The target is the cyclic di-GMP receptor atypical PilZ domain-containing protein from Solimonas, or possibly one domain of it.

Target sequence: MSGADTSAVLGYRDTLPFDWRPAEGALPRVWAEQNLRMLTALVTLGERTLVEPETPGAAEFERLHHKVDLVIELLGALLRSTRSSAPPVPLRISAEALAWPLDDDAPAIGSVLDVSVQLHPCTPLPLQWRGEVVAHRDGELRLRFAAMPESLACALERHVFMHHRRSVAGARSPVQRGEGAAAP

Starting nanobody, numbered sequentially along the chain: QVQLVESGGGLVQAGDSLRLSCAASGRTFSDYAMGWFRQALGKEREFVAVIMSDGDSTYYTDSVKGRFTISRDNAKNTVYLQMNSLKPEDTAVYYCARLNDEGGFVIMGADDDNYWGQGTQVTVSS

Co-folded model of the target and the binder:
Amino acid sequence: MSGADTSAVLGYRDTLPFDWRPAEGALPRVWAEQNLRMLTALVTLGERTLVEPETPGAAEFERLHHKVDLVIELLGALLRSTRSSAPPVPLRISAEALAWPLDDDAPAIGSVLDVSVQLHPCTPLPLQWRGEVVAHRDGELRLRFAAMPESLACALERHVFMHHRRSVAGARSPVQRGEGAAAP
Amino acid sequence: QVQLVESGGGLVQAGDSLRLSCAASGRTFSDYAMGWFRQALGKEREFVAVIMSDGDSTYYTDSVKGRFTISRDNAKNTVYLQMNSLKPEDTAVYYCARLNDEGGFVIMGADDDNYWGQGTQVTVSS
């Protein structure tokens, strides 16, 4: 089959701290466990407990969630300003592959790399993978991840499925659009 | 320009079935992955199902696996969502989307590069 790993995959795009280096030595066993912990932490950071509107104290819970979100955002800003981290790179991310822009020093197809992606400034560690460069196309390099434990593969797939947009939730609410107009 | 028009929503009882349809305008429907997303009151829009342009590869969020089936008819430029065994938790506005392919990555999300319909309401009463 020509172009075996050029099939389309579900993914998302984001600009994140990212670097890569040629792989050396054995694949660290600890990476799978560390990655799973970071993906779990990311779910917790984004988690929102929905409270039934008629529950006593529902408004207080909403205010508390907003304050916590603000604290997390401020902490992220602080960590970005004080951490020495990899430069942000526009990435395409899926459960099976990663892509980023080609440059003059891009590794050749077939190269085995170790890559590092910081998905959220407040998680203690970046995600780290080993993979093989499988394509240079459309100005981007595509890397296929090495085999990983089923638990990590499932967590990464769930992460991709849950990441349907990195946007400010309130800016897209349909309810806000109709505030000053007659109901439909 | 691409326009997406959803239909088939309505009020049903738990255990019922509904079939949503999304008619797409444009010449290149068959080149694109299509998806269904939903947004319940007070929640973020969430992924429900995607069908890739090859027509064979389908993906579903865990809560609908085994109950919902996405399909497409490229001759009619239409994507469908068959929803069986509906639950009150399925109550939401359902949106059809045409998803961008960027370098072999079908991009999930409500950003400016994807095209969205206006949505159809599905309400499941107990």
């Amino acid at each position: 089959m020509s172009g075996a790993d050029t099939s389309a995959v579900l993914g998302y795009r984001d600009t994140l701290p990212f670097d890569w280096r040629p792989a050396e030595g054995a694949l660290p066993r600890v990476w799978a466990e560390q990655n799973l912990r970071m993906l779990t932490a990311l779910v917790t950071l984004g988690e929102r407990t929905l409270v039934e509107p008629e529950t006593p104290g529902a408004a207080e819970f909403e205010r508390l969630h907003h304050k916590v979100d603000l604290v997390i955002e401020l902490l992220g800003a602080l960590l970005r300003s004080t951490r020495s981290s990899a430069p942000p790179v526009p990435l395409r991310i899926s459960a099976e592959a990663l892509a980023w822009p080609l440059d003059d020093d891009a590794p050749a197809i077939g190269s085995v790399l170790d890559v590092s992606v910081q998905l959220h400034p407040c998680t203690p560690l970046p995600l780290q993978w080993r993979g093989e460069v499988v394509a240079h196309r459309d100005g981007e390099l595509r890397l296929r991840f090495a085999a990983m434990p089923e638990s990590l593969a499932c967590a990464l797939e769930r992460h991709v499925f849950m990441h349907h947009r990195r946007s400010v939730a309130g800016a897209r609410s349909p309810v806000q659009r109709g505030e000053g107009a007659a109901a439909p | 320009q691409v326009q997406l028009v959803e239909s088939g929503g309505g009020l049903v009882q738990a255990g019922d079935s509904l079939r949503l349809s999304c008619a797409a305008s444009g010449r290149t429907f068959s080149d694109y992955a299509m998806g269904w997303f939903r947004q319940a009151l007070g929640k973020e829009r969430e992924f429900v199902a995607v069908i890739m342009s090859d027509g064979d590869s389908t993906y579903y969020t865990d809560s609908v696996k085994g109950r919902f089936t996405i399909s497409r008819d490229n001759a009619k430029n239409t994507v469908y969502l068959q929803m069986n065994s509906l639950k009150p938790e399925d109550t939401a506005v359902y949106y059809c989307a045409r998803l961008n392919d960027e370098g072999g990555f079908v991009i999930m999300g409500a950003d400016d590069d994807n095209y969205w319909g206006q949505g159809t309401q599905v309400t499941v009463s107990s």

Every structure and every effect on binding described here is a computed prediction, not a measurement.

## Step 1: F105I, I107L and M108P

With F105I, I107L and M108P in CDR3, the binder is predicted to fall far short of the starting design. Originally, F105 lies against the target's V9, R92, I93, S94, A97, L98, A99 and R142, and I107 against its Y12. M108 touches target L10 and F161 and hydrogen-bonds to G11, backbone to backbone. The variant cannot be placed reliably. Proline lacks an amide hydrogen and could disrupt that pairing, but the three changes cannot be separated.

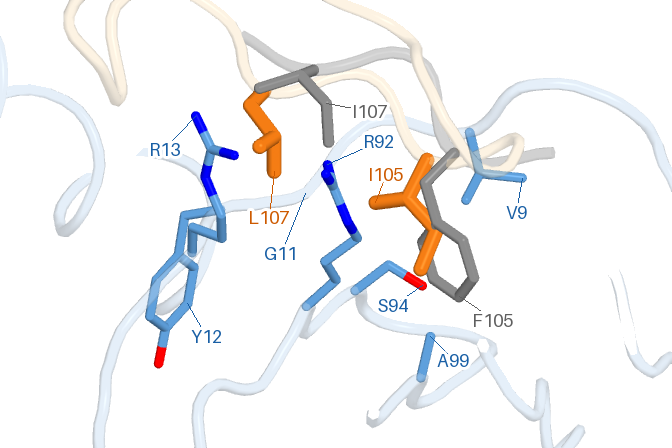
F105I and I107L near target V9, Y12 and R92, with old side chains gray, new ones orange and target residues blue. Here and below, any dashes link polar atoms that lie close in one sampled model; the discussion ignores those that don't recur across predictions.

## Step 2: E102N

The E102N variant performs worse in the prediction than the starting design, still the best so far. In CDR3, E102 forms salt bridges with the target's R13 and R92. Neutral asparagine still rests against R92 but loses both bridges, which suggests that the negative charge matters.

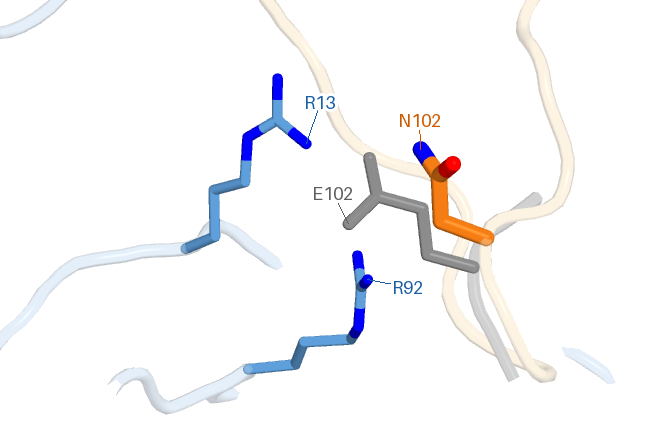
E102N with target R13 and R92.

## Step 3: M108W

M108W is expected to make the nanobody bind far worse. Flexible methionine fits against the target's strand residue L10 and helix residue F161, whereas tryptophan gives no dependable pose. A large, rigid ring may not fit there.

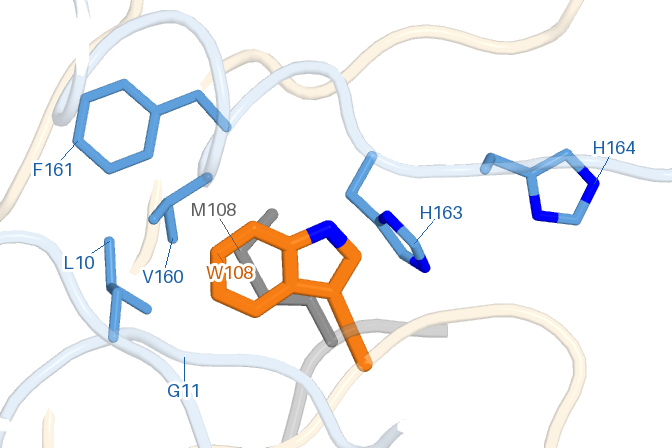
M108W with target L10, G11, F161 and H164.

## Step 4: G103D, G104A and D112K

Changing CDR3 by G103D, G104A and D112K puts the modelled binder far behind the best design so far. G103 only grazes the target's R137 and R142, G104 pairs with its V9 backbone, and D112 has no lasting partner. The variant's placement is uncertain. The loop may need the glycines' backbone freedom, though the charge changes could also contribute.

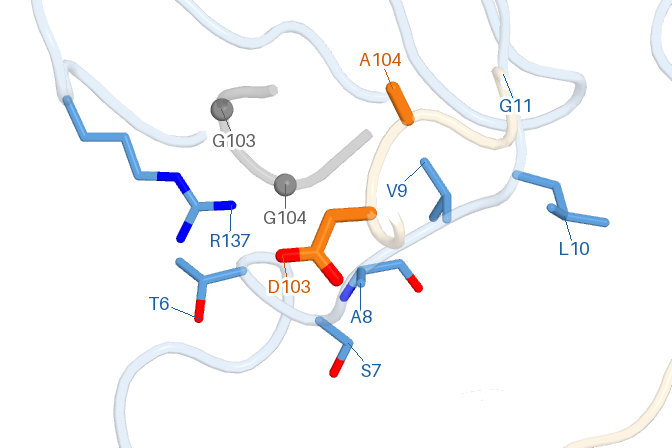
G104A and G103D, laid onto the earlier pose, near target A8, V9 and R137.

## Step 5: D101W

Against the target, D101W is predicted to perform worse than the best design so far. This CDR3 aspartate only brushes target A8, yet tryptophan leaves the pose unresolved. So faint a contact does not explain the loss.

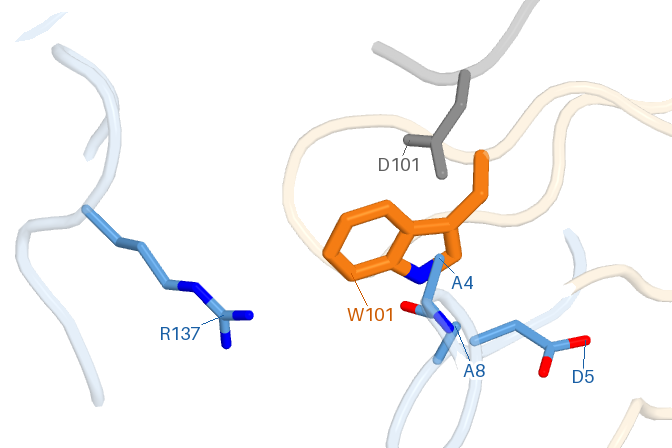
D101W near target A4, D5, A8 and R137.

## Step 6: F105W

F105W makes predicted binding far worse. The binder's phenylalanine fills a broad patch around target V9, R92 and A99, and with tryptophan no convincing complex emerges. The site may have no room for a second ring.

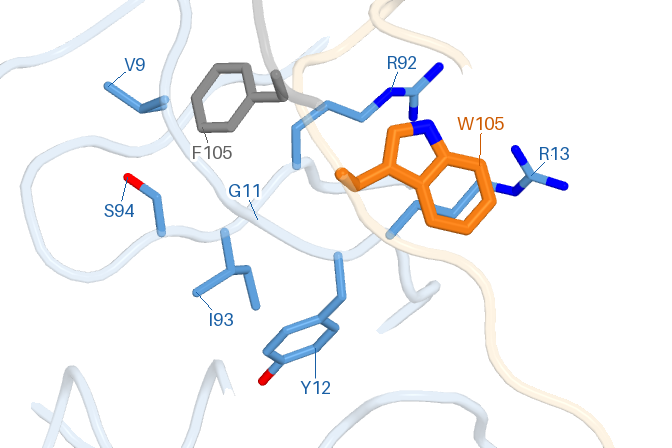
F105W, laid onto the earlier pose, near target V9, R92, I93 and S94.

## Step 7: Y59W

With Y59W, the binder is computed to underperform the best design so far. In CDR2, Y59 touches both L10 and F161 of the target, while tryptophan keeps only L10. The binder shifts, adding contacts with target R142, V160 and R165 without a net benefit. The larger ring probably seats it less well.

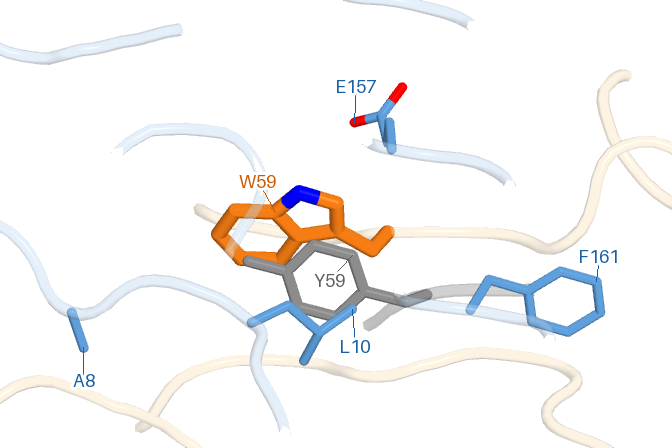
Y59W with target L10 and F161.

## Step 8: D112S

The D112S variant is predicted to perform on par with the best design so far and is not kept. Neither side chain at this CDR3 position engages the target steadily. The contact between framework K43 and target L50 disappears, apparently at little cost.

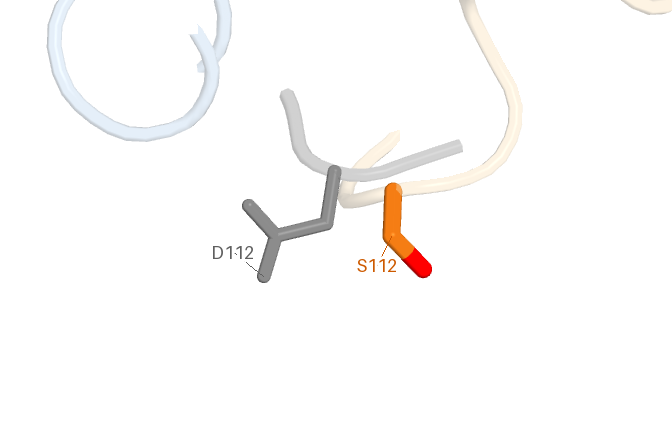
D112S, with the old binder laid onto the new pose and no target residue close enough to draw.

## Step 9: M52W, V106M and M108H

Together, M52W, V106M and M108H make the expected binding far worse. M52 in CDR2 covers the target's A8, V9 and L10. V106 in CDR3 pairs with the backbone of V9 and G11, and both it and M108 touch L10. No reliable pose remains. Reshaping so much of the surface around L10 plausibly spoils the fit, but no single change can be blamed.

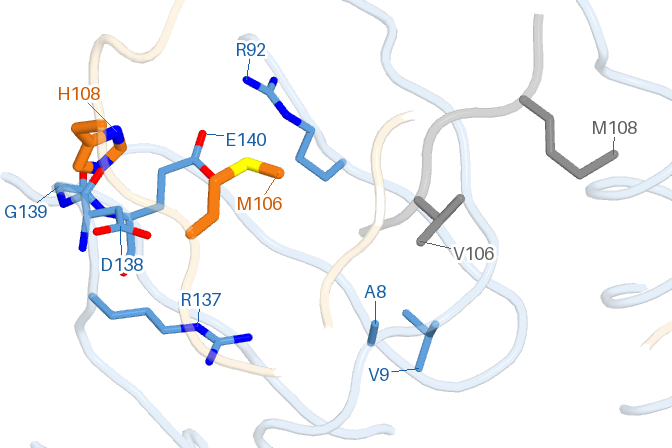
M108H and V106M, laid onto the earlier pose, with target A8, V9, R92 and R137.

## Step 10: Y59A

Y59A leaves the binder far below the best design so far in the prediction. Alanine removes the ring that meets target L10 and F161, and the pose becomes uncertain. Since tryptophan also loses ground, the position seems to suit a ring of about tyrosine's size.

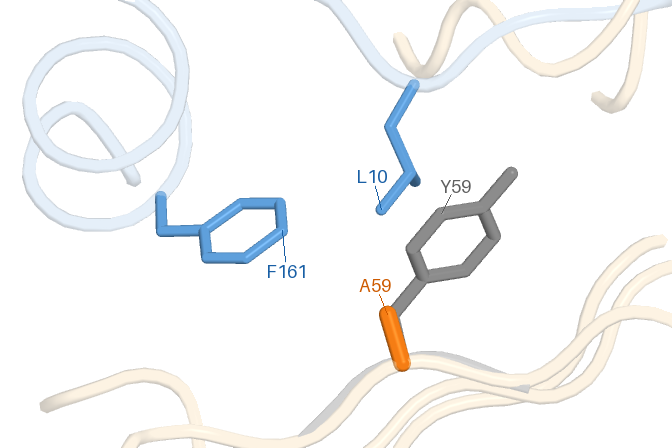
Y59A, laid onto the earlier pose, with target L10 and F161.

## Step 11: M108Y

The M108Y variant is modelled to perform worse than the best design so far. Like tryptophan, tyrosine gives no trustworthy pose, though the setback is smaller. The space by target L10 and F161 appears to prefer a slim, flexible chain.

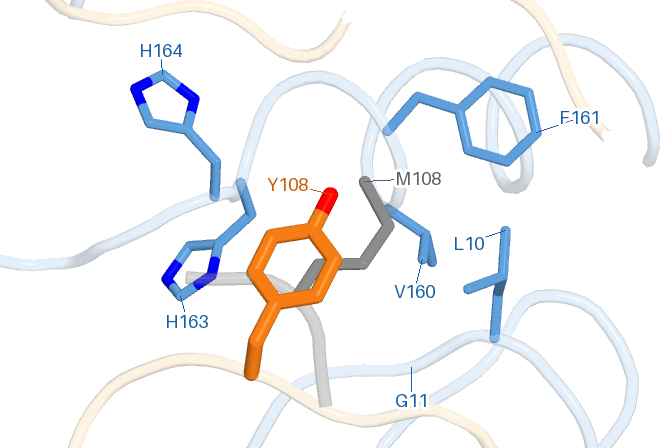
M108Y with target L10, G11, F161 and H164.

## Step 12: A110P

A110P makes no appreciable difference to predicted binding and is not carried forward. In CDR3, A110 just reaches the target's R165, while proline settles against S167 in the same target loop. The ring is tolerated, but its contact seems to add little.

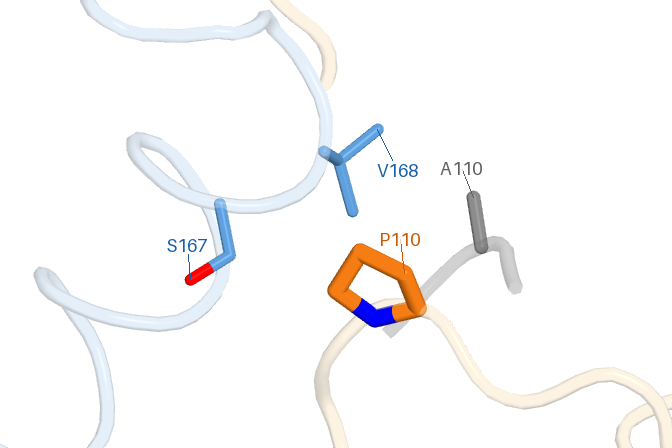
A110P, with the old binder laid onto the new pose, near target S167 and V168.

## Step 13: F105Y

With F105Y, the binder is predicted to trail the best design so far by a wide margin. Only a hydroxyl is added, yet the fit against target V9, R92 and A99 gives way to an uncertain pose. The hydroxyl may be crowded, or buried without a partner.

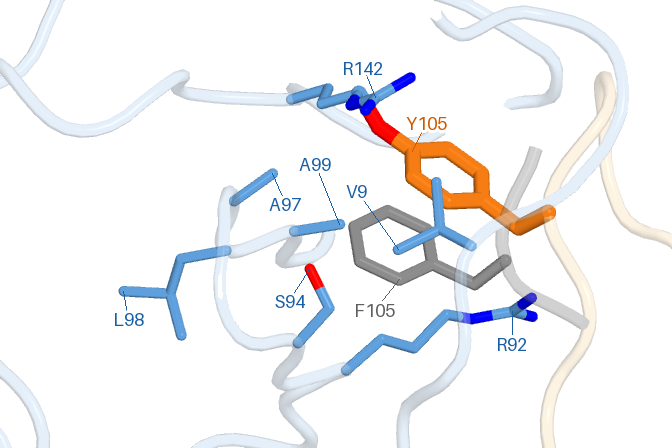
F105Y with target V9, R92, A97, A99 and R142.

## Step 14: G109N

The G109N variant performs better in the prediction and replaces the starting design as the best so far. In CDR3, G109 hardly reaches target H164. Asparagine lies against the target's Y12, R13, H164 and S167, hydrogen-bonding to S167 and the R13 backbone. The binder shifts, and its D111 loses a salt bridge to R13. Linking the target's strand and loop through a small polar side chain probably outweighs that loss.

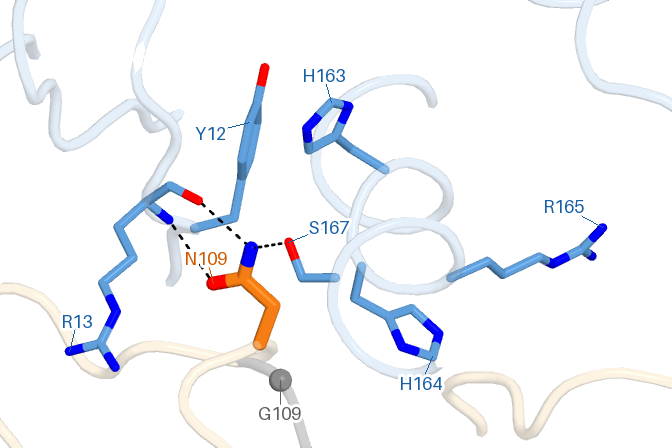
G109N with target Y12, R13, H164 and S167.

## Step 15: F105L

F105L, made on the G109N design, makes computed binding far worse. The binder's phenylalanine still spans the patch around target V9, R92 and A99, while leucine yields no secure placement. With tryptophan and tyrosine also far behind, the site appears to select for the phenyl ring's size and shape, beyond mere hydrophobicity.

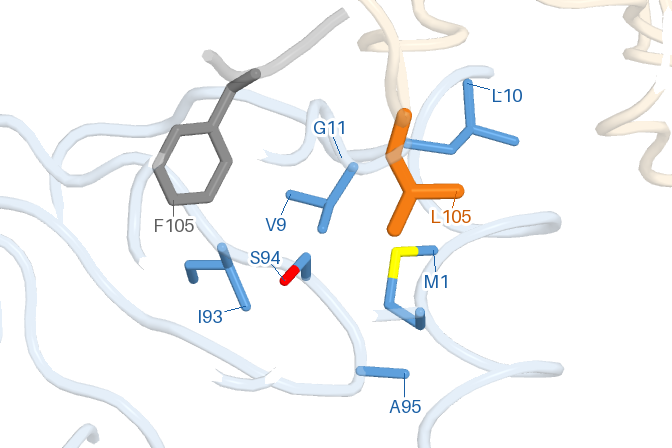
F105L, laid onto the earlier pose, near target V9, I93 and S94.

## Step 16: D54V, E102D and V106I

With D54V, E102D and V106I, the binder is predicted to outperform the best design so far, and all three are kept. Position 54 in CDR2 makes no steady contact before or after. D102 preserves the salt bridges to target R13 and R92 and adds a backbone hydrogen bond to R92. I106 keeps the strand pairing and extends its packing from target L10 to A8 and V9, while the binder's N109 loses target S167. A closer fit at 102 or 106 is plausible, but neither is tested alone.

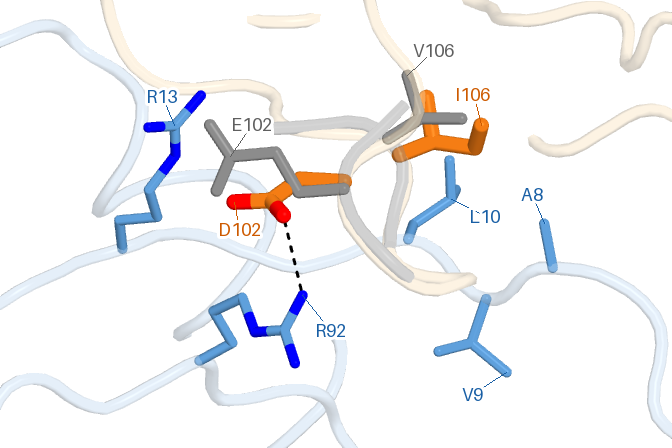
V106I and E102D with target A8, V9, L10, R13 and R92.

## Step 17: A110S

The A110S variant is expected to perform better still and becomes the best design so far. Alanine skims target H164 and serine only skims R165, so the benefit is probably indirect. The binder shifts, and framework F37 and F47 let go of target H164. Framework R45 now hydrogen-bonds to H164, E44 forms a salt bridge with target R166, and N109 pairs with the target's R165 backbone.

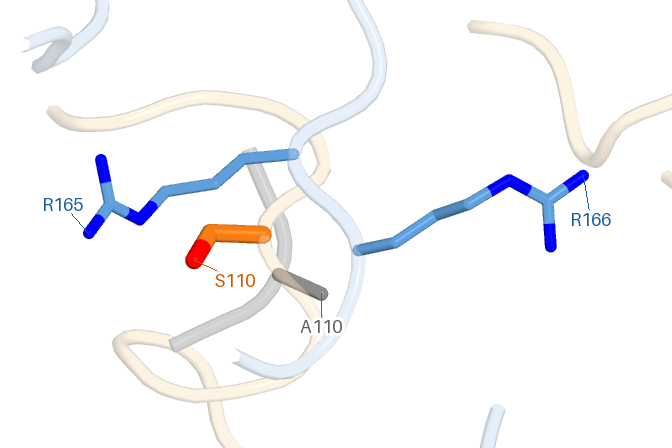
A110S with target R165 and R166.

## Step 18: S110D

S110D makes predicted binding far worse and is dropped. Where serine hardly meets the target, aspartate gains a salt bridge to its R13. The pose moves, however, and the binder's E44, N109 and D111 lose their bonds to target R166, R165 and H164, respectively. The new charge pair seems to draw the binder away from a more valuable network.

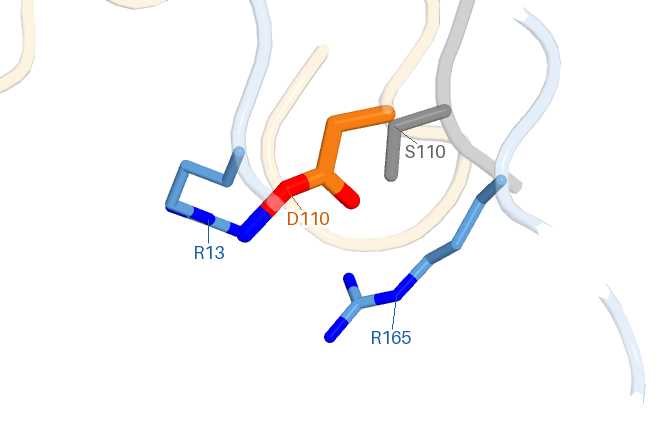
S110D with target R13 and R165.

## What the target asks of a binder

The best design overall comes from step 17. It carries D54V, E102D, V106I, G109N and A110S and is predicted to bind far better than the start, with a confidently modelled interface.

Final sequence: QVQLVESGGGLVQAGDSLRLSCAASGRTFSDYAMGWFRQALGKEREFVAVIMSVGDSTYYTDSVKGRFTISRDNAKNTVYLQMNSLKPEDTAVYYCARLNDDGGFIIMNSDDDNYWGQGTQVTVSS

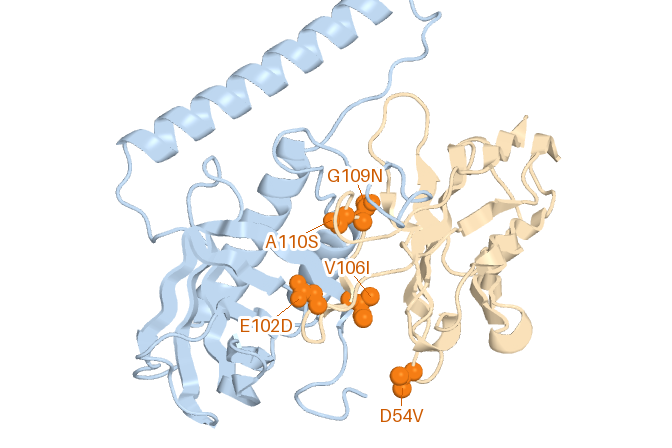
The final complex, with the target pale blue, the binder pale orange and side chains that differ from the start as orange spheres.

The predictions favor a CDR3 whose backbone, at 104, 106 and 108, pairs with the target's strand at V9 and G11. Around that pairing they favor phenylalanine at 105, a branched hydrophobic residue at 106 and methionine at 108, with tyrosine at 59 helping to cover target L10.

At the edges, they favor an acid at 102 facing target R13 and R92, asparagine at 109 and a small, neutral serine at 110. In the final model, the binder's E44, R45, N109, D111 and D112 hold the target's loop from H163 to S167.

The predictions argue against tryptophan, tyrosine or leucine at 105, aromatic rings at 108, tryptophan at 101, and either tryptophan or alanine at 59. They also disfavor losing the charge at 102 or adding an acid at 110, where a new salt bridge comes at the expense of existing bonds.